# Designing a minibinder against UbiX

The target is the bacterial flavin prenyltransferase UbiX.

Target sequence: MSVKKRKIIIAITGASGSIYAKLLLDTLSTFQNIEVGVLLSDNAKIVWKTELENENYNNYPFTFYNKNDFNAPFASGSANYDTMVIIPCSMGTLGRVAHGISNDLLTRAADVILKERRKLILVARETPYSLIHINNMKLVTEAGGIICPATPSFYSQPKTIEEVAKTVVDRVLDLMGIENDTYRWGS

Starting design: GGRRRRRRERRQVADAVMAILQDVGDLNDEQERRLREALDAVVDNEDDEGAIERLADVIREVFPGEDPEFVESVVNYLLRALRAIR

This is the structural model for those sequences.
């Protein structure tokens, strides 16, 4: 008897925090019972190169979709993608999601996830927040999305930049319903 | 006073719209300048139909592949947000 694969969308936008996206993709690449579709905005590629000093953002065993490929399976609710994570989530992407401005595959996919009452997680990164940003976060929350800010915790006494960033990614994995304890014990 | 706070909030709306436009495409300096100028004109007077049409025209020129509904959605968001500050 086969176990049905989970289908997950990962979107990367041009906010600071490419390390969060990298760590999430690294972790997901070790998980064998998921199908992952990946989207990068143009600005995400620029920020990734700037912060991580490489262009390895598509060096993963996942399907990468062009931002205008509306033939992608998750442009329709019938494809049964159960979770979408936007990591990091720029304030422009937050604004488009909050106001239904669904002009590319990324925002279309987010709209589909929300209307199908599936899990949308926005890893928001910005400082400081304006009132407009806060209001947009409220709108997304009211629509059923989860605002998961890129805010590290220090209870684990992290010693490296990667360990600090991993505290955010671990919370995201938790929200996605990925078994964190299995990964922690197995790594 | 309240006049200074309203000016700051209106500027923040323009910044949020600009963030949306930057998120859609990789804008060069000239495109950003033209968009900012058109946004500022609407921020100065959200009832100025000429300024609104000029903003829509600049968005169309910068993003020629986008549907008319994209342009309308961005302009409508700007106008709703500005009117809520009044």
């Amino acid at each position: 008897m086969s176990v049905k694969k989970r289908k997950i969308i990962i979107a990367i936008t041009g906010a600071s925090g490419s390390i969060y996206a990298k760590l999430l993709l690294d972790t997901l690449s070790t998980f064998q019972n998921i199908e992952v579709g990946v989207l990068l905005s143009d600005n995400a590629k620029i920020v990734w190169k700037t912060e991580l000093e490489n262009e390895n953002y598509n060096n993963y065993p996942f399907t990468f979709y062009n931002k205008n490929d509306f033939n992608a399976p998750f442009a329709s609710g019938s494809a049964n993608y159960d979770t979408m994570v936007i990591i990091p989530c720029s304030m422009g992407t937050l604004g488009r999601v909050a106001h239904g401005i669904s002009n590319d595959l990324l925002t279309r996919a987010a709209d589909v996830i929300l209307k199908e009452r599936r899990k949308l997680i926005l890893v928001a990164r910005e400082t400081p927040y304006s009132l407009i940003h806060i209001n947009n976060m409220k709108l997304v929350t009211e629509a059923g999305g989860i605002i998961c800010p890129a805010t590290p915790s220090f209870y684990s006494q992290p010693k490296t930049i990667e360990e600090v960033a991993k505290t955010v990614v671990d919370r995201v994995l938790d929200l996605m319903g990925i078994e964190n304890d299995t990964y922690r014990w197995g790594s | 006073g309240g006049r200074r706070r309203r000016r700051r909030e209106r500027r923040q709306v323009a910044d949020a719209v600009m963030a949306i436009l930057q998120d859609v495409g990789d804008l060069n300096d000239e495109q950003e300048r033209r968009l900012r100028e058109a946004l500022d004109a609407v921020v100065d007077n959200e009832d100025d139909e000429g300024a609104i049409e000029r903003l829509a025209d600049v968005i169309r020129e910068v993003f020629p592949g986008e549907d008319p509904e994209f342009v309308e959605s961005v302009v409508n968001y700007l106008l709703r947000a500005l009117r809520a500050i009044r």

All structures and binding effects described here are predicted by computation, and none is measured in a laboratory.

## D26->S and S73->D

In the starting design, our first incumbent, loop residue D26 only grazes target N43 and I46, while S73 in helix 4 rests against target I101. Editing them to serine and aspartate is predicted to strengthen binding, and this variant becomes the incumbent.

S26 forms a hydrogen bond with N43, and D73 keeps the I101 contact. A short hydroxyl suits an amide partner, which may explain the gain, although neither edit is tested alone.

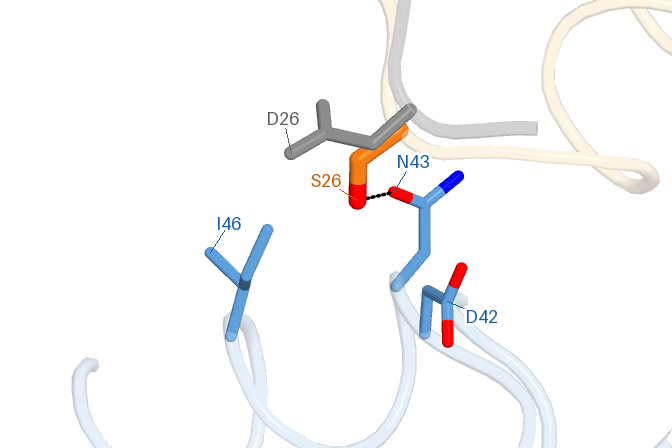
D26->S beside target D42, N43 and I46, with the old side chain in gray, the new one in orange and target residues in blue. Dashes in these pictures mark polar contacts in a single prediction; the discussion ignores those that don't recur across predictions.

## I20->L and V24->Q

Both edits fall in helix 1. I20 lies against target G92, G95 and R96, while V24 packs on R96 and hydrogen-bonds through its backbone to target K67. The variant is expected to be a much weaker binder and is dropped.

L20 retains only R96. Q24 hydrogen-bonds to R96 and target N103 but loses K67, and binder D23 loses its salt bridge with R96. New contacts elsewhere, including a bond from binder Y77 to target N136, apparently cannot compensate for the disturbed fit.

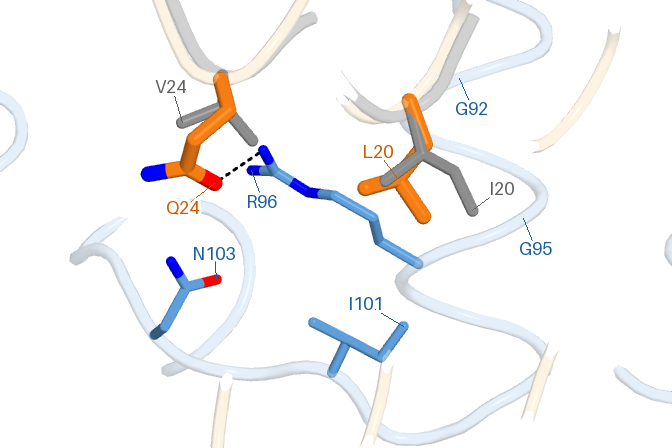
I20->L and V24->Q with target G92, G95, R96, I101 and N103.

## D23->N, V24->R, S26->D and F70->L

D23 in helix 1 hydrogen-bonds to target S90 and T93 and pairs with the charge of R96. V24 contacts target K67 and R96, S26 bonds to N43, and F70 in helix 4 covers I101 and N103. Together these edits are predicted to weaken binding greatly, so the incumbent stays.

No reliable bound arrangement emerges. Removing an acid and adding a base beside R96 could be costly, but that is an inference from chemistry alone.

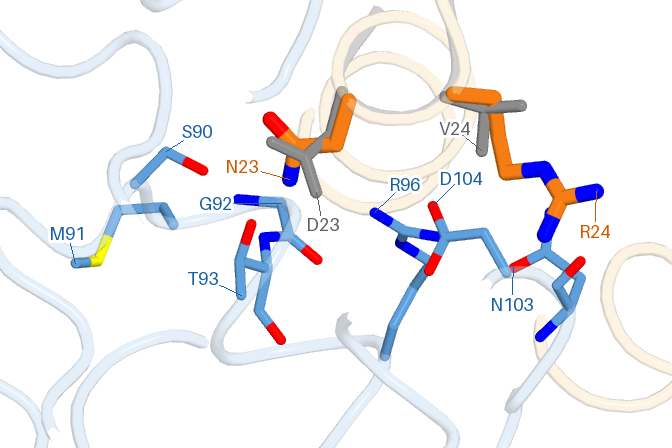
D23->N and V24->R overlaid on the incumbent's pose, near target S90, T93, R96 and N103.

## A16->V and F70->K

A16 in helix 1 sets its methyl group against target I132, and the F70 ring lies on target I101 and N103. Changing both is expected to hurt badly, and neither edit is kept.

The model cannot place this variant with confidence. Valine might crowd I132, and lysine would swap a broad nonpolar face for a flexible, charged chain.

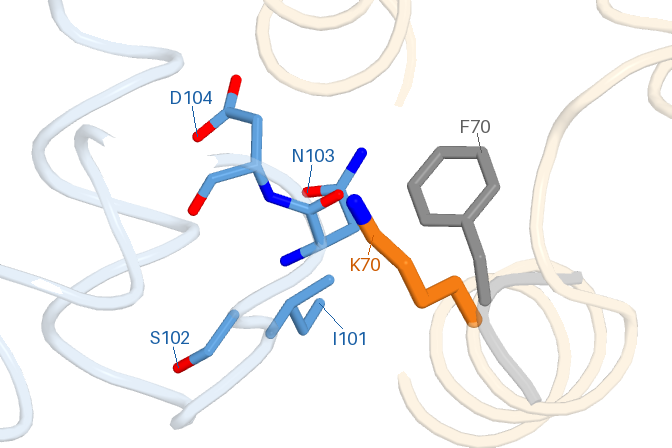
F70->K overlaid on the incumbent's pose, beside target I101 through D104.

## A19->P and D23->R

A19, in helix 1, makes only marginal contact with target G92, while D23 engages target S90, G92, T93 and R96. This pair of edits is predicted to be strongly deleterious and is discarded.

There is no dependable pose to inspect. Proline tends to break helices, and arginine would face the like charge of R96, so either could be responsible.

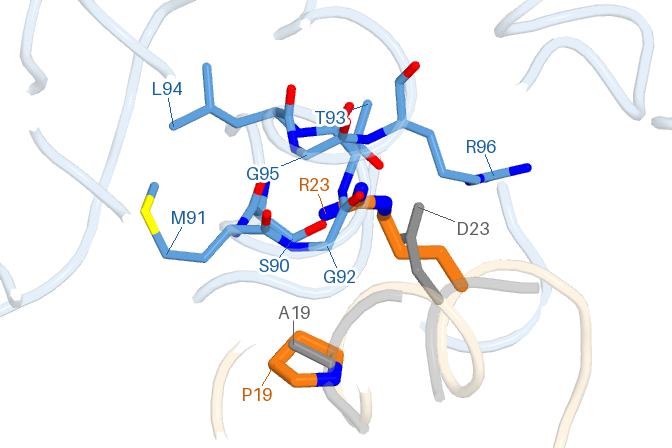
A19->P and D23->R overlaid on the incumbent's pose, along target S90 through R96.

## A19->H, D23->E, S26->K and D73->R

Here the binder's A19 starts near target G92, D23 bonds to S90, T93 and R96, S26 bonds to N43, and D73 touches I101. Predicted binding weakens sharply with these edits, leaving the incumbent in place.

The placement on the target is uncertain, so contacts offer no explanation. Every replacement is larger than the original, which makes crowding plausible.

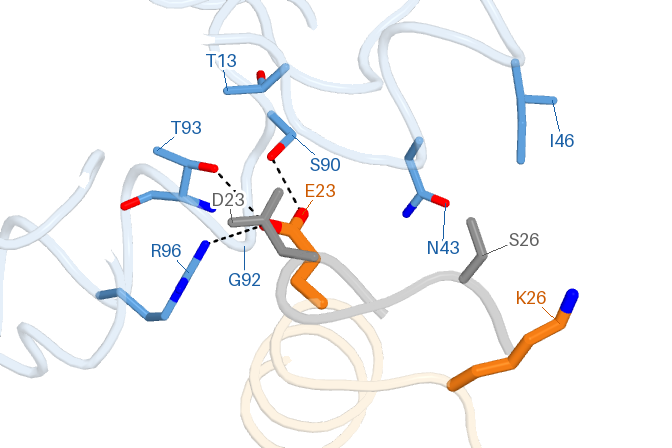
D23->E and S26->K near target N43, I46, S90, T93 and R96.

## A19->E

This edit acts alone on the alanine that skims target G92. It is predicted to be beneficial, and E19 enters the incumbent.

The glutamate reaches target H133 and forms a hydrogen bond, while binder Q12 loses contact with target S130. E19 also comes close to the like charge of target E126. The new bond probably outweighs that repulsion.

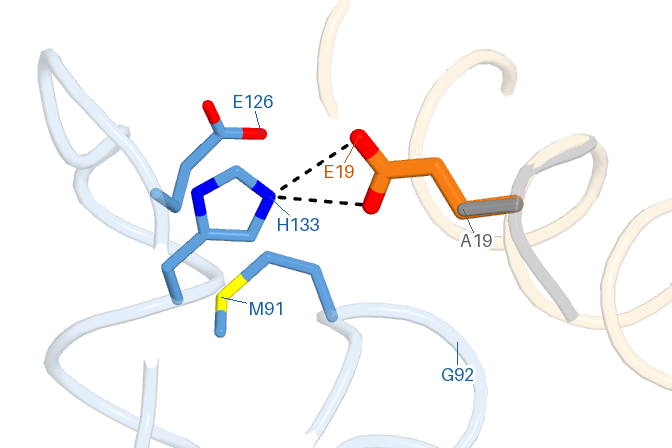
A19->E among target M91, G92, E126 and H133.

## R7->Q and E37->D

Neither R7 in helix 1 nor E37 in helix 2 has a lasting contact with the target. The edits are predicted to be neutral and are not carried forward.

Q7 and D37 also stay clear of the interface, which likely explains the lack of effect.

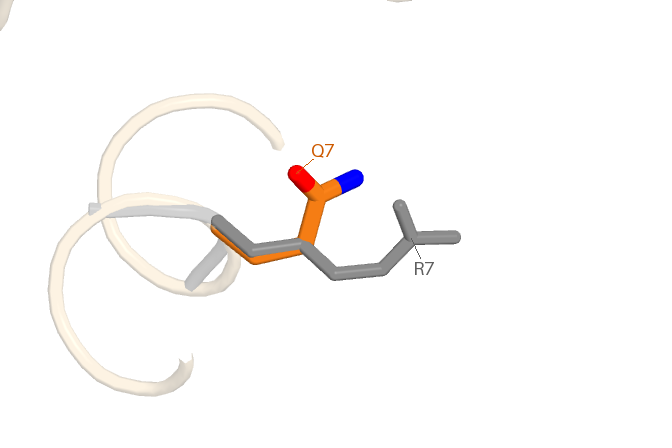
R7->Q, with no target residue near enough to draw.

## Q12->Y and A16->D

In the incumbent, helix 1 residues Q12 and A16 both lean on target I132. Replacing them is expected to give a far weaker binder, so both stay as they are.

Y12 contacts target S130 instead, and binder E9 picks up target L131. D16 remains against I132. Holding a carboxylate against a hydrocarbon side chain costs it favorable contact with water, a likely penalty, though Y12 may contribute too.

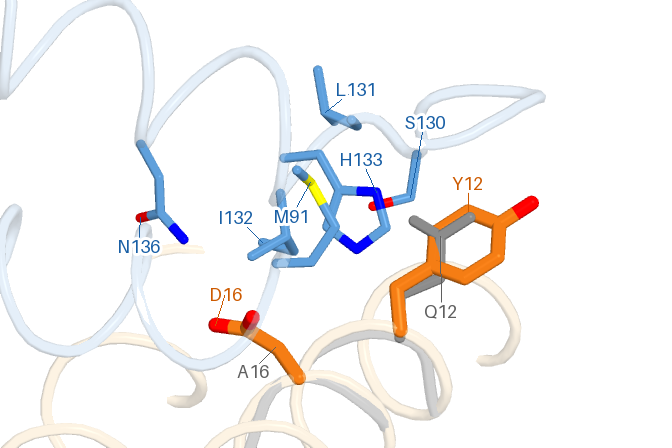
Q12->Y and A16->D beside target S130, L131, I132 and H133.

## A16->G, V24->S, F70->L and D73->E

A16 packs against target I132, V24 contacts K67 and R96, F70 spans I101 and N103, and D73 meets I101. The combined edits are predicted to weaken binding severely and are set aside.

G16 hardly reaches I132, S24 trades its contacts for a hydrogen bond to N103, and L70 loses I101, which E73 still touches. Binder V13 also loses I132. Despite some new contacts from binder E19 and I20, the pattern suggests that too much nonpolar packing is removed.

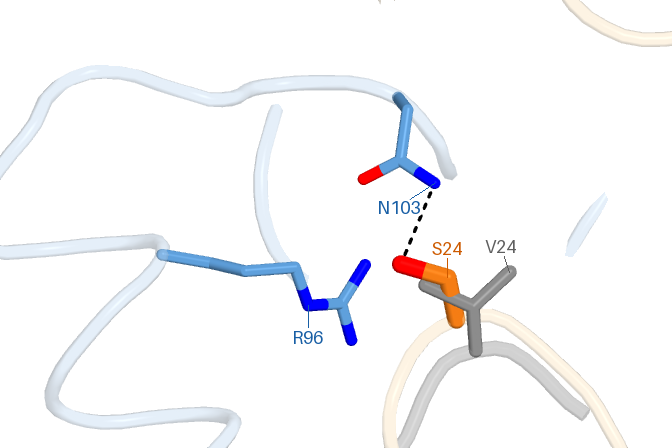
V24->S near target R96 and N103.

## G1->S, V13->A, D23->S and A81->L

G1 at the binder's N-terminus and A81 in helix 4 have no consistent target contacts. V13 in helix 1 packs against target I132, and D23 holds its polar network with target S90, T93 and R96. The variant is expected to be a stronger binder, and the incumbent takes all four edits.

L81 now packs on I132 as A13 recedes from it, and S1 stays out of contact. S23 gives up S90, T93 and the salt bridge, but sits on G92 and hydrogen-bonds to R96 through both side chain and backbone. Binder E19 gains target M91, Y77 bonds to target N136, and I20 loses G95. The leucine and the compact S23 are plausible contributors, but their effects cannot be separated here.

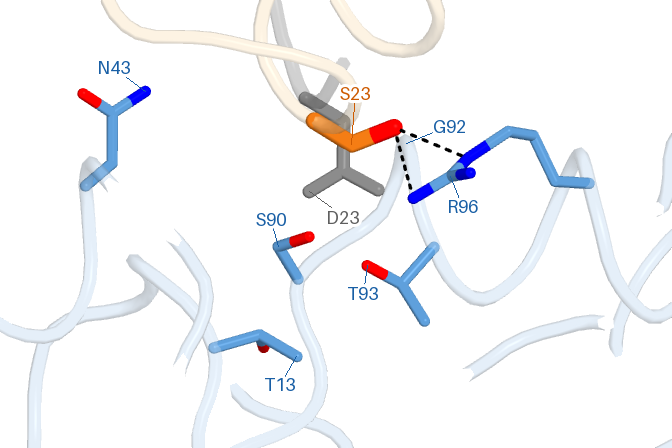
D23->S among target S90, G92, T93 and R96.

## E19->D, S23->D, G25->S and S26->D

E19 contacts target M91 and H133, and S23 contacts G92 and R96. In the loop, G25 brushes target D42, N43 and K67, while the S26 backbone bonds to D42. These edits are expected to hurt, and the incumbent is unchanged.

D19 keeps M91 and H133, and D23 recovers its earlier network, including the salt bridge. However, S25 has no stable contact and D26 loses the D42 bond. The loss may come from the loop or from burying charge at position 23. A richer polar network does not guarantee better predicted binding.

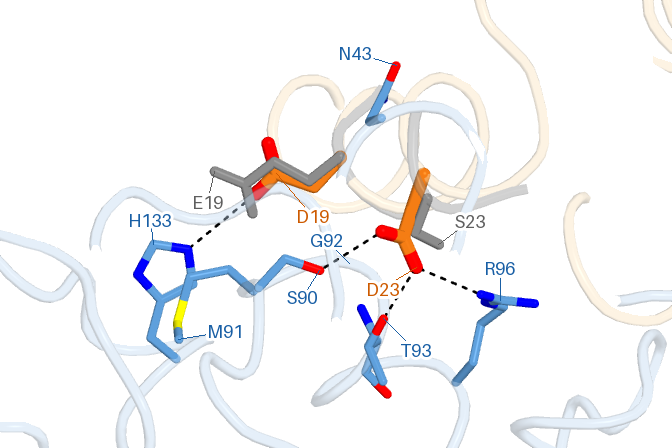
E19->D and S23->D with target M91, S90, T93, R96 and H133.

## R80->Q

R80 in helix 4 has only a glancing contact with target H99. Glutamine leaves predicted binding about the same, so the incumbent keeps arginine.

Q80 makes no steady contact, suggesting that the original one contributes little.

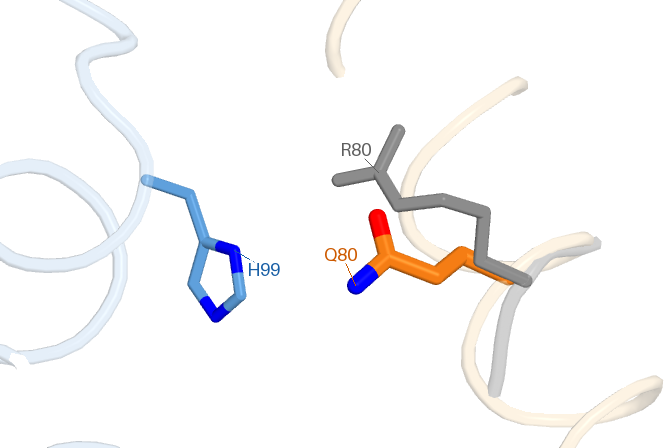
R80->Q near target H99.

## A13->H, E19->R, S26->V and L81->A

A13 lightly touches target I132, and L81 packs against it. E19 bonds to target H133, and S26 to D42. The edits are predicted to be highly deleterious, and none is adopted.

No trustworthy complex is obtained. R19 might be expected to pair with target E126, but any such benefit fails to rescue this combination. Losing the glutamate's bond to H133 and the leucine's packing are possible causes.

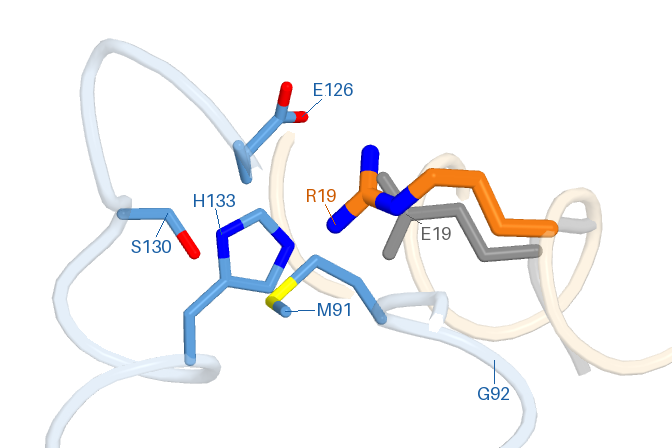
E19->R overlaid on the incumbent's pose, near target M91, E126 and H133.

## S23->A

S23 rests on target G92 and hydrogen-bonds to R96. Removing just its hydroxyl is predicted to weaken binding, so serine stays.

A23 still packs on G92, but neither the side-chain nor the backbone bond to R96 survives. Small size alone therefore seems insufficient, and the hydroxyl probably helps hold R96 in position.

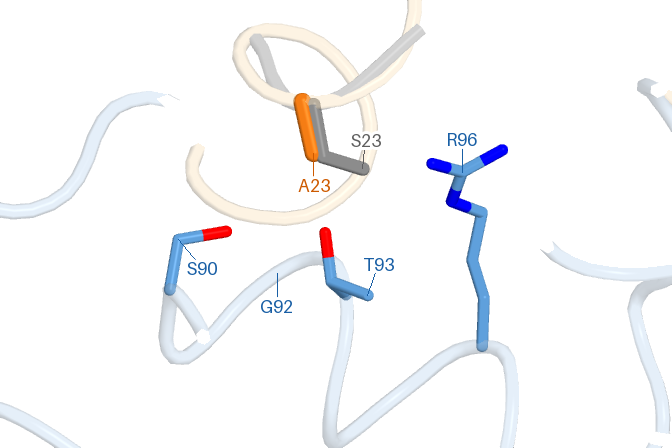
S23->A beside target S90, G92, T93 and R96.

## I20->V

I20 packs against target G92 and R96. Shortening it to valine is expected to make little difference to binding, and isoleucine is retained.

V20 keeps both contacts, and binder Y77 gains one with target I101. Both isoleucine and valine branch at the beta carbon, so that shape may be what fits. Leucine branches farther out, but it is only tested alongside V24->Q.

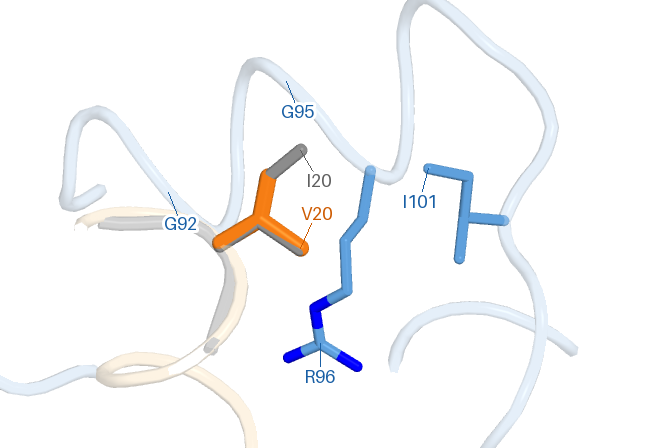
I20->V with target G92, G95, R96 and I101.

## E19->W

E19 packs on target M91 and hydrogen-bonds to H133, close to the negative charge of E126. Tryptophan here is expected to yield a weaker binder and is not adopted.

W19 lies against H133 but loses the hydrogen bond and the M91 contact, while binder S26 regains a bond to target N43. As with the original alanine, avoiding E126 repulsion appears to be worth less than a polar link to H133.

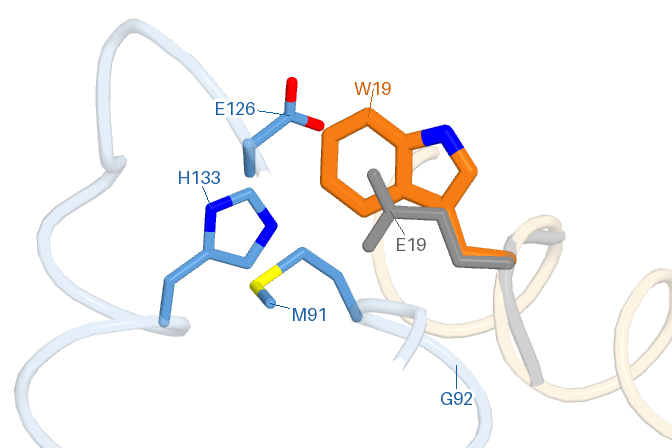
E19->W among target M91, G92, E126 and H133.

## The resulting design

The best design carries G1->S, V13->A, A19->E, D23->S, D26->S, S73->D and A81->L. It is predicted to bind far more strongly than the starting design, with a confidently modelled interface.

Final sequence: SGRRRRRRERRQAADAVMEILQSVGSLNDEQERRLREALDAVVDNEDDEGAIERLADVIREVFPGEDPEFVEDVVNYLLRLLRAIR

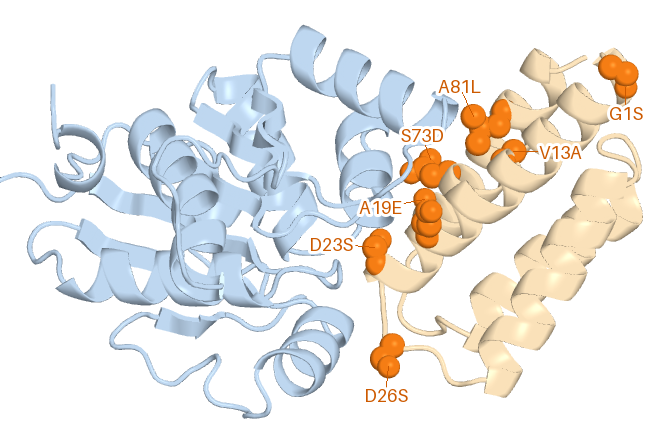
The whole final complex, with the target in pale blue, the binder in pale orange and side chains that differ from the start as orange spheres.

## What this target wants from a binder

The predictions favor an interface carried by helix 1, the following loop and helix 4. The clearest preferences come from single edits. Binder position 19 favors glutamate, which reaches target H133, over alanine or tryptophan. Position 23 favors serine, which bonds to target R96, over alanine. Position 20 accepts isoleucine or valine against target G92 and R96.

Other preferences rest on combined edits and are less certain. Target I132 appears to suit a small A16 and a larger nonpolar L81. Binder V24 supplies packing on R96, and F70 an aromatic face for target I101 and N103. A compact G25 and S26 loop accompanies backbone bonds from binder Q22, V24 and S26 to target N43, K67 and D42, respectively. Binder E66 on target N103, D73 on I101, and Y77 on H99 and N136 complete the modelled interface, though their individual worth is untested.

The predictions argue against charge pressed onto I132, added positive charge beside R96, proline within helix 1, and exchanging the packing of V24 or F70 for polar side chains. Edits at binder positions 7, 37 and 80, outside the interface or at its edge, are expected to offer little.